The target is tRNA(adenine(34)) deaminase from Bacillaceae.

Target sequence: MNYVEHALELAVENVKEGGHPFGAVLVQGDKVIAEGVNQLHHRFDVTAHAELEVIRKAQESLQTQDLSDCTMYASGEPCPMCLTAMYFAGIKTVYYSQSIHEAEEAGLGMAKTVYMDLAKPSEQRKINMIHTPHESTNEDPMELYKQQNESNTHSE

Starting minibinder sequence: NMTKPVAQLTPEERAERQAEFEKMLAYMVGRFREIAREEGEDTPEAFANFAEAIRYMFDPYLN

This is the structural model for those sequences.
Amino acid sequence: MNYVEHALELAVENVKEGGHPFGAVLVQGDKVIAEGVNQLHHRFDVTAHAELEVIRKAQESLQTQDLSDCTMYASGEPCPMCLTAMYFAGIKTVYYSQSIHEAEEAGLGMAKTVYMDLAKPSEQRKINMIHTPHESTNEDPMELYKQQNESNTHSE
Amino acid sequence: NMTKPVAQLTPEERAERQAEFEKMLAYMVGRFREIAREEGEDTPEAFANFAEAIRYMFDPYLN
Repeated sequence: MNYVEHALELAVENVKEGGHPFGAVLVQGDKVIAEGVNQLHHRFDVTAHAELEVIRKAQESLQTQDLSDCTMYASGEPCPMCLTAMYFAGIKTVYYSQSIHEAEEAGLGMAKTVYMDLAKPSEQRKINMIHTPHESTNEDPMELYKQQNESNTHSE
Repeated sequence: NMTKPVAQLTPEERAERQAEFEKMLAYMVGRFREIAREEGEDTPEAFANFAEAIRYMFDPYLN
């Protein structure tokens, strides 16, 4: 089976149903372990991209966060969000068909927007990042986490 | 494996995680440069800002 063609078929069907033109297939060895399409037309979840749908399904099905033995096949080039999610999941290989340029021409140019915004000085970006330093009178969750992990390491 | 805390990584595991990050960063930088060139905004400053932003976001997972 040509897995990129399968992802494209999923994307076409999603458009026919009123959704965005994105499909994905995740393969482990020779087995398709998850399929997905962009779900933005069905629920209020800005992260409901085809790639993230299949990652969520695969991690639940395999009962692990580690997908390092899987290959992603996406109808469209992954956006920065999905690329980051694949990095965190350990996915090392992605095949895609239609570029973010083609998505922009279809009116779906958020990936380009994110790439260009991150290239700006931080004070000029769309998201206003305001640092509010941790007060020493409050319990420090980072220190607590480090202490608990040191204790677990030493207990064995 | 990206879920293991950095403190629990062997030197070899840290090097592997760093190498995988560098591959992802190189891909994202390549896409940024192609887009910026098309928009006429491919400057050394824009490249530096982009790469720094990505490195900053991933630092807790690498160090």

All structures and outcomes here are computed predictions, untested by experiment.

## Trial 1: A46L

A46, in the binder's second helix, only grazes the target's A119. Is the A46L variant predicted to be the better binder here?

No, it is predicted to be worse, so the starting design remains the reference, the best design so far. The leucine cannot be placed reliably in the model, so the contacts offer no explanation, though a larger side chain may simply lack room.

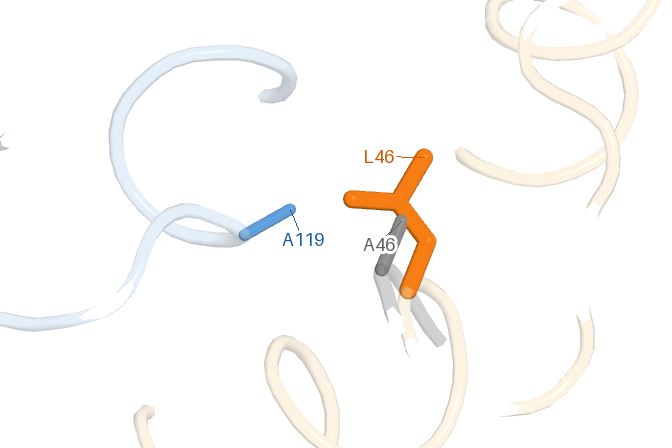
A46L beside the target's A119, with the old side chain in gray, the new one in orange and the target residue in blue. These views use one predicted model apiece and draw its polar contacts as dashes; the discussion ignores those that don't recur across predictions.

## Trial 2: I35F

I35, in the binder's first helix, rests against the target's I100, K112, Y115 and M116. How does I35F affect the thermodynamic favourability of binding?

It is predicted to go up, and this variant becomes the reference. F35 meets the target's I100, K112 and Y115. Elsewhere, binder E38 gains a salt bridge to K112, while binder R31 loses touch with I100. The broad aromatic ring probably fills this largely hydrophobic patch better than isoleucine.

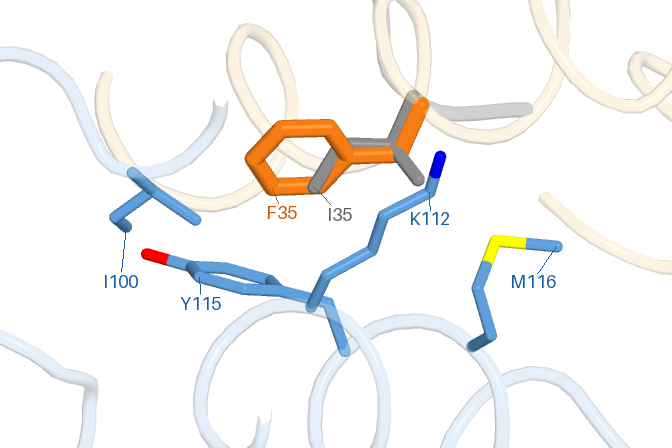
I35F among the target's I100, K112, Y115 and M116.

## Trial 3: F32L

The binder's F32, a turn earlier in the same helix, lies against the target's Y115, M116 and A119. Does binding survive F32L intact?

Yes, and it is predicted to improve, so F32L joins I35F in the reference. L32 touches the same target residues, which suggests that the gain comes from shape: leucine stays hydrophobic but may fit more easily than a rigid ring, especially next to the binder's F35.

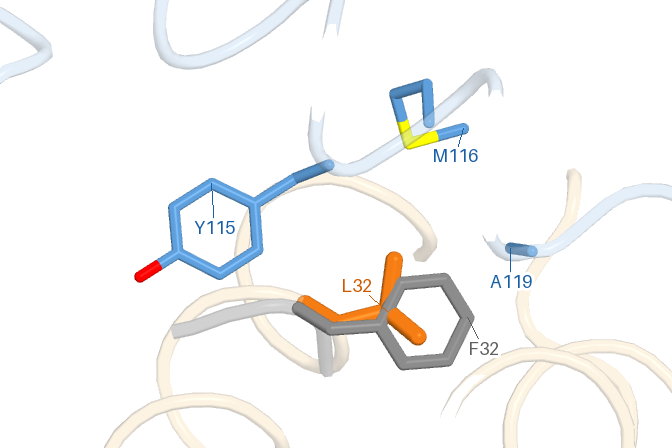
F32L with the target's Y115, M116 and A119.

## Trial 4: R17W

R17, in the binder's first helix, has a backbone hydrogen bond with the target's Y87. Could you tell me whether the R17W substitution tends to improve or spoil binding?

In the predictions it tends to spoil it, and the reference keeps arginine. W17 retains the bond to Y87, so the contacts do not explain the loss. A bulky ring may suit this spot less well than a flexible, charged side chain.

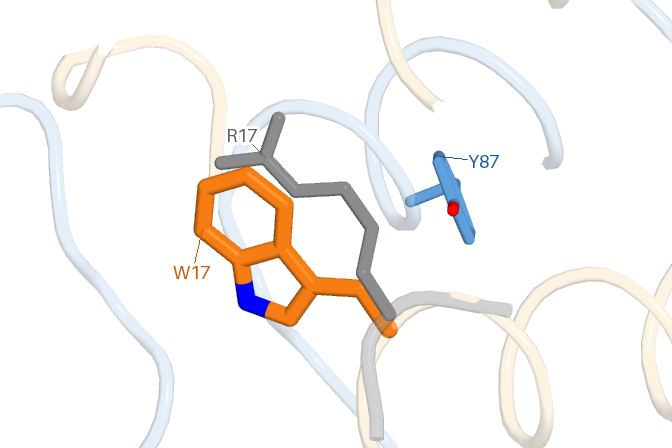
R17W beside the target's Y87.

## Trial 5: E52D

E52, in the binder's second helix, makes no lasting contact with the target. What's E52D likely to do to binding?

Likely nothing, according to the model, and the reference stands. Aspartate keeps the negative charge on a shorter side chain and also stays clear of the target, which presumably explains the similar result.

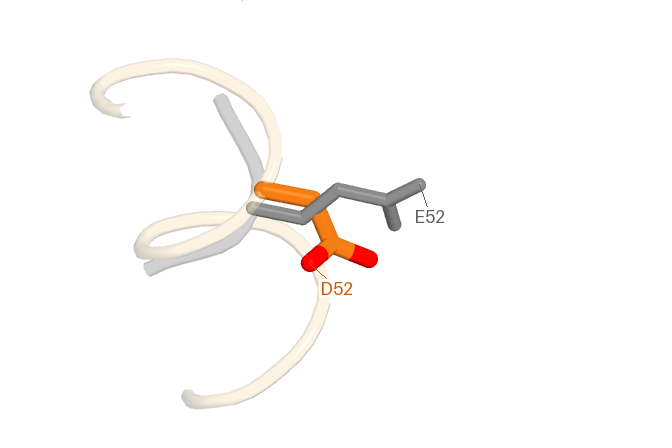
E52D, with no target residue near enough to draw.

## Trial 6: F47T

The binder's F47, also in the second helix, has no consistent partner on the target. If you don't mind my asking, does F47T reduce how well the binder holds on?

No, the predicted hold becomes firmer, and F47T is carried forward with I35F and F32L. T47 has no regular target partner either, so direct contacts cannot account for the gain. Replacing a large ring with a small polar side chain might help the binder's helices settle into a better arrangement.

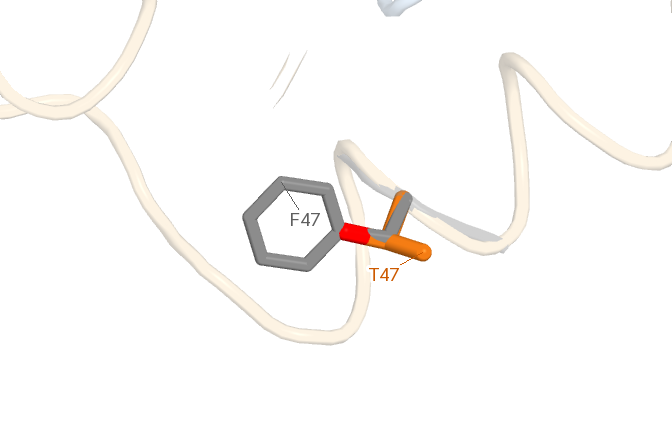
F47T, with no target residue close enough to appear.

## Trial 7: E34D

E34 sits in the binder's first helix without steadily engaging the target. Is the E34D variant predicted to be the better binder?

No, it is predicted to be comparable, and the reference keeps E34. D34 does not engage the target either. Although its binder neighbour F35 is part of the interface, the length of this acidic side chain seems to matter little.

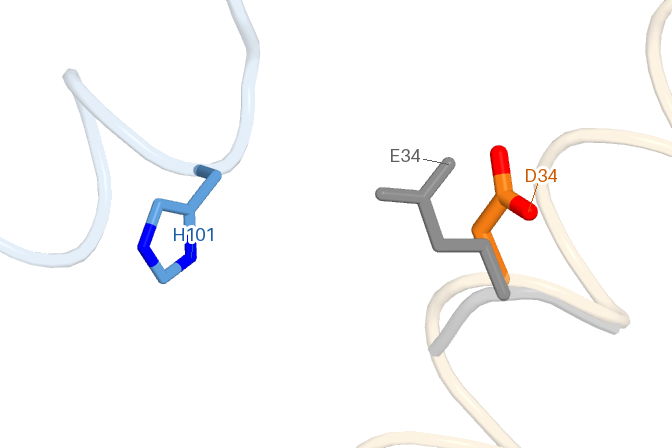
E34D near the target's H101.

## Trial 8: Q18L

Q18, in the binder's first helix, forms no persistent target contact. How is the thermodynamic favourability of binding affected by Q18L?

It is computed to be about the same, so the substitution is not kept. L18 finds no partner itself. Elsewhere, binder T3 gains a hydrogen bond to target Q65 and binder M24 reaches target T84, while binder E20 loses its salt bridge to target K92. These shifts may cancel out or simply be minor.

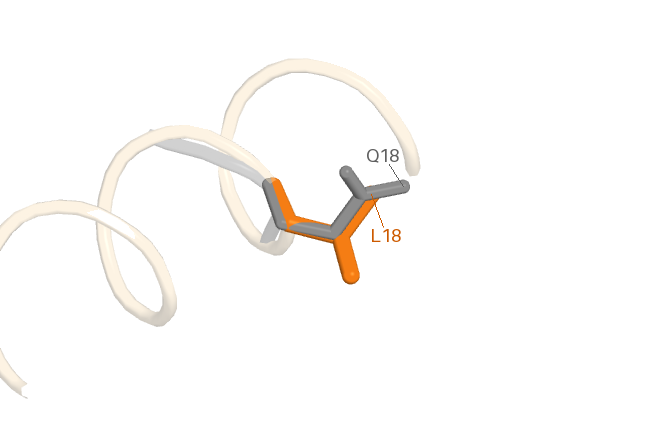
Q18L, with no target residue within drawing range.

## Trial 9: E38R

E38, in the binder's first helix, forms a salt bridge with the target's K112 but also lies near the target's E104, another negative charge. Does binding survive E38R intact?

Yes, it is predicted to be intact but no better, and the reference is unchanged. R38 leans on the target's H101 and hydrogen-bonds to it, while binder E39 loses contact with target M116. Reversing the charge removes both an attraction and a repulsion, and the overall exchange appears roughly even.

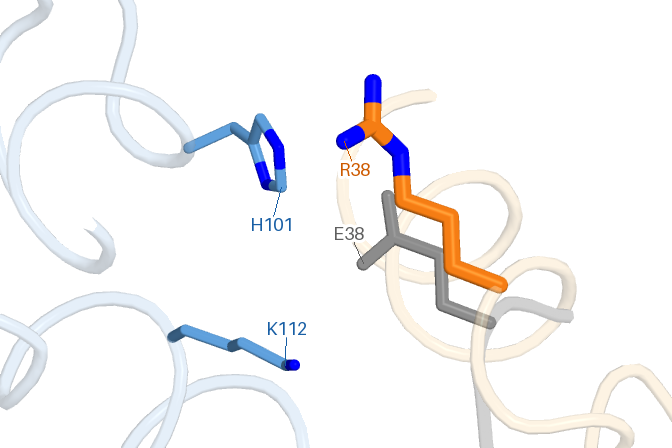
E38R with the target's H101 and K112.

## Trial 10: N1H

N1, at the tip of the binder's opening loop, touches the target's D66 and hydrogen-bonds to it. Could you let me know whether N1H tends to improve or spoil binding?

It seems to do neither in the predictions, so N1 stays. H1 has no stable target contact. Binder T3 gains a hydrogen bond to target Q65, while binder M24 and M28 lose contact with target L83. The bond to D66 may be worth little, as is common at a mobile chain end.

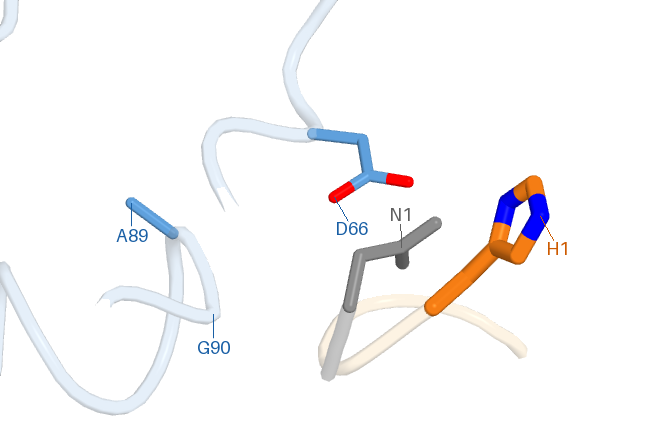
N1H near the target's D66, A89 and G90.

## Trial 11: E45W

E45, in the binder's second helix, just brushes the target's A119. What's E45W likely to do to binding?

It is predicted to diminish it, and the reference keeps glutamate. W45 still only skims A119, so the contacts show no clear cause. Plausibly, a charge that suits water is exchanged for a large hydrophobic ring that finds nowhere to bury itself.

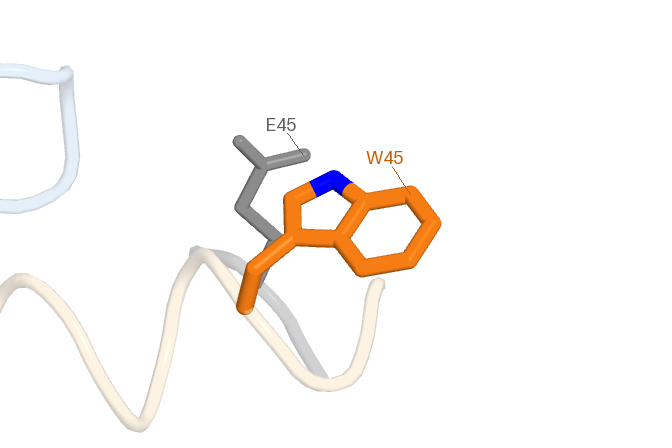
E45W, with no target residue close enough to show.

## Trial 12: E20R

E20, in the binder's first helix, lies against the target's K92 and forms a salt bridge with it. May I ask whether E20R reduces how well the binder holds onto the target?

No, the modelled hold is essentially unaffected, and the reference stays as it is. R20 hydrogen-bonds to the backbone of the target's Y87 and I91 and rests on its Y87 and G90, while binder M24 picks up target T84. Arginine is a good donor to backbone oxygens, which may make up for the lost salt bridge.

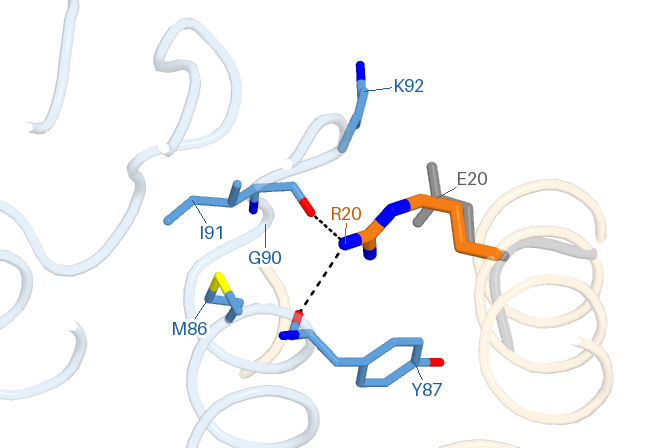
E20R among the target's M86, Y87, G90, I91 and K92.

## Trial 13: M2L

M2, in the binder's opening loop, nestles against the target's Y87 and F88. Is the M2L variant predicted to bind better?

No, the prediction is comparable, so methionine is retained. L2 meets the same rings and adds a hydrogen bond between its backbone and that of F88, while binder M24 gains contact with target T84. Either hydrophobic side chain seems adequate for this aromatic patch.

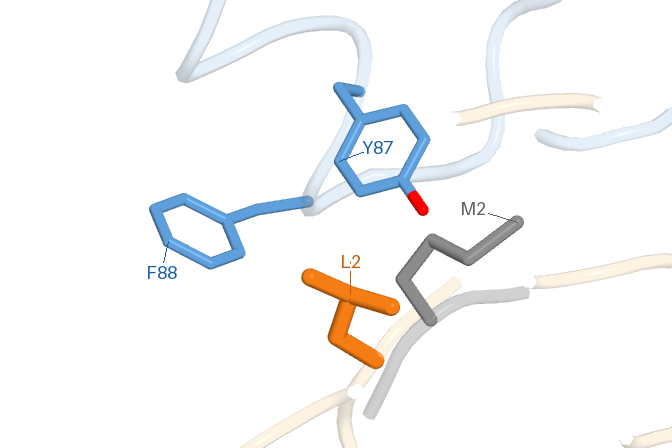
M2L beside the target's Y87 and F88.

## Trial 14: R31Y

R31, in the binder's first helix, contacts the target's E77 and Y115 and makes a salt bridge with E77. What does R31Y do to the thermodynamic favourability of binding?

It is predicted to go down, and R31 stays in the reference. Y31 hydrogen-bonds to the target's E77 and touches its E77, I100 and Y115, while binder L32 loses contact with target M116. A neutral hydroxyl is probably a poor replacement for a positive charge beside E77, even with the added packing.

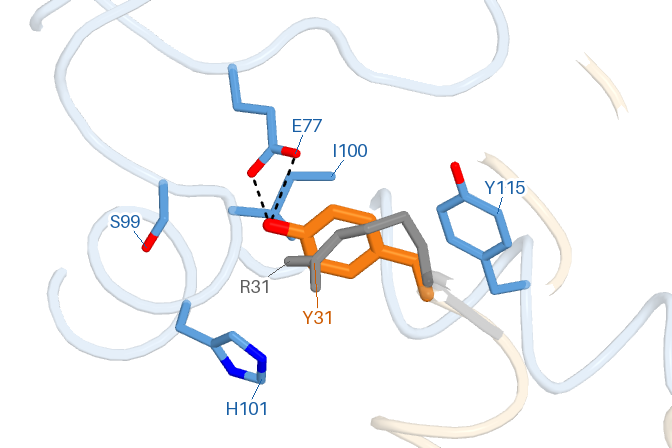
R31Y with the target's E77, S99, I100, H101 and Y115.

## Trial 15: L32M

L32, in the first helix of the reference, sits against the target's Y115, M116 and A119. Does binding come through L32M intact?

Yes, predicted binding is about the same, and leucine is kept. M32 touches Y115 and A119 but not M116, and binder M24 and M28 lose contact with target L83. With leucine ahead of phenylalanine and level with methionine, this position seems to prefer a nonaromatic hydrophobic side chain.

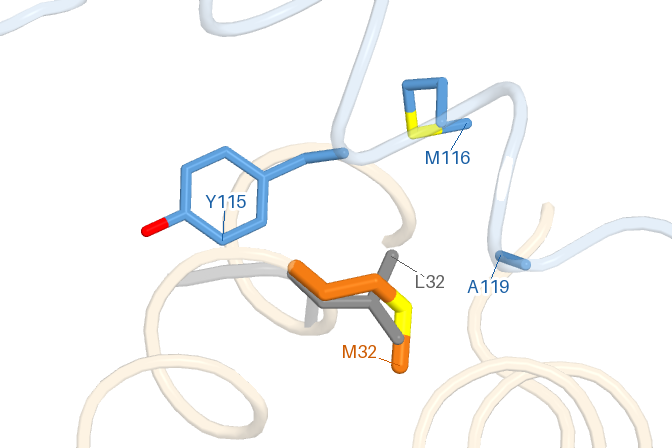
L32M with the target's Y115, M116 and A119.

## Trial 16: N1S

The binder's N1, in the opening loop, rests on the target's D66 and shares a hydrogen bond with it. Would you tell me whether N1S tends to improve or spoil binding?

It is predicted to do neither, leaving the reference unchanged. S1 makes only glancing contact with D66, and binder E20 loses its salt bridge to target K92. Since histidine and serine both give up the bond to D66 at no evident cost, that bond appears dispensable.

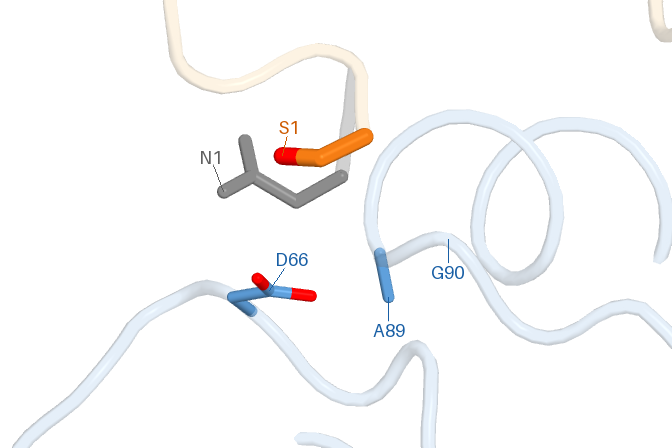
N1S near the target's D66, A89 and G90.

## The overall picture

Which design ranks highest?

The variant combining F32L, I35F and F47T does. It is predicted to bind far better than the starting design, and its interface is modelled with confidence.

Its sequence: NMTKPVAQLTPEERAERQAEFEKMLAYMVGRLREFAREEGEDTPEATANFAEAIRYMFDPYLN

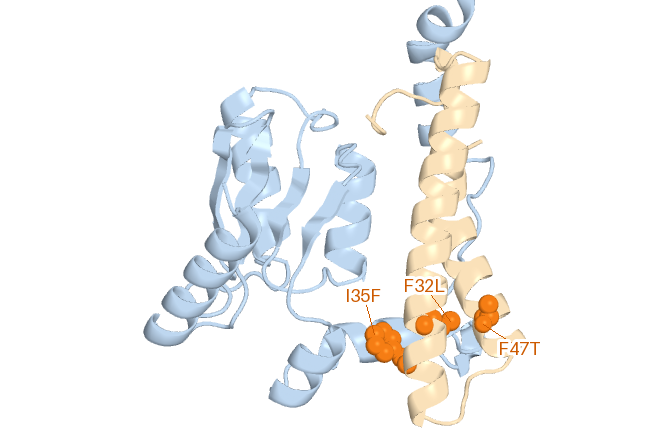
The whole final complex, with the target in pale blue, the binder in pale orange and the side chains changed by F32L, I35F and F47T as orange spheres.

What does this target want from a binder?

The predictions favor hydrophobic cover for the target's I100, Y115, M116 and A119, with an aromatic ring at binder position 35, leucine or methionine at 32, and F50 alongside. The binder's M24, Y27 and M28 cover the target's L83, while binder M2, F21, F58 and Y61 gather around the target's Y87 and F88. Within these latter groups only position 2 is varied, and leucine serves equally well there.

Among polar contacts, the predictions favor a positive charge at binder position 31, facing the target's E77. Binder positions 20 and 38 tolerate arginine, which finds other partners, and position 1 is permissive. Away from direct contact, threonine is favored over phenylalanine at binder position 47.

The predictions argue against trading the binder's R31 for tyrosine, and against bulky hydrophobic side chains where they gain no clear packing: tryptophan at binder position 17 or 45, and leucine at 46.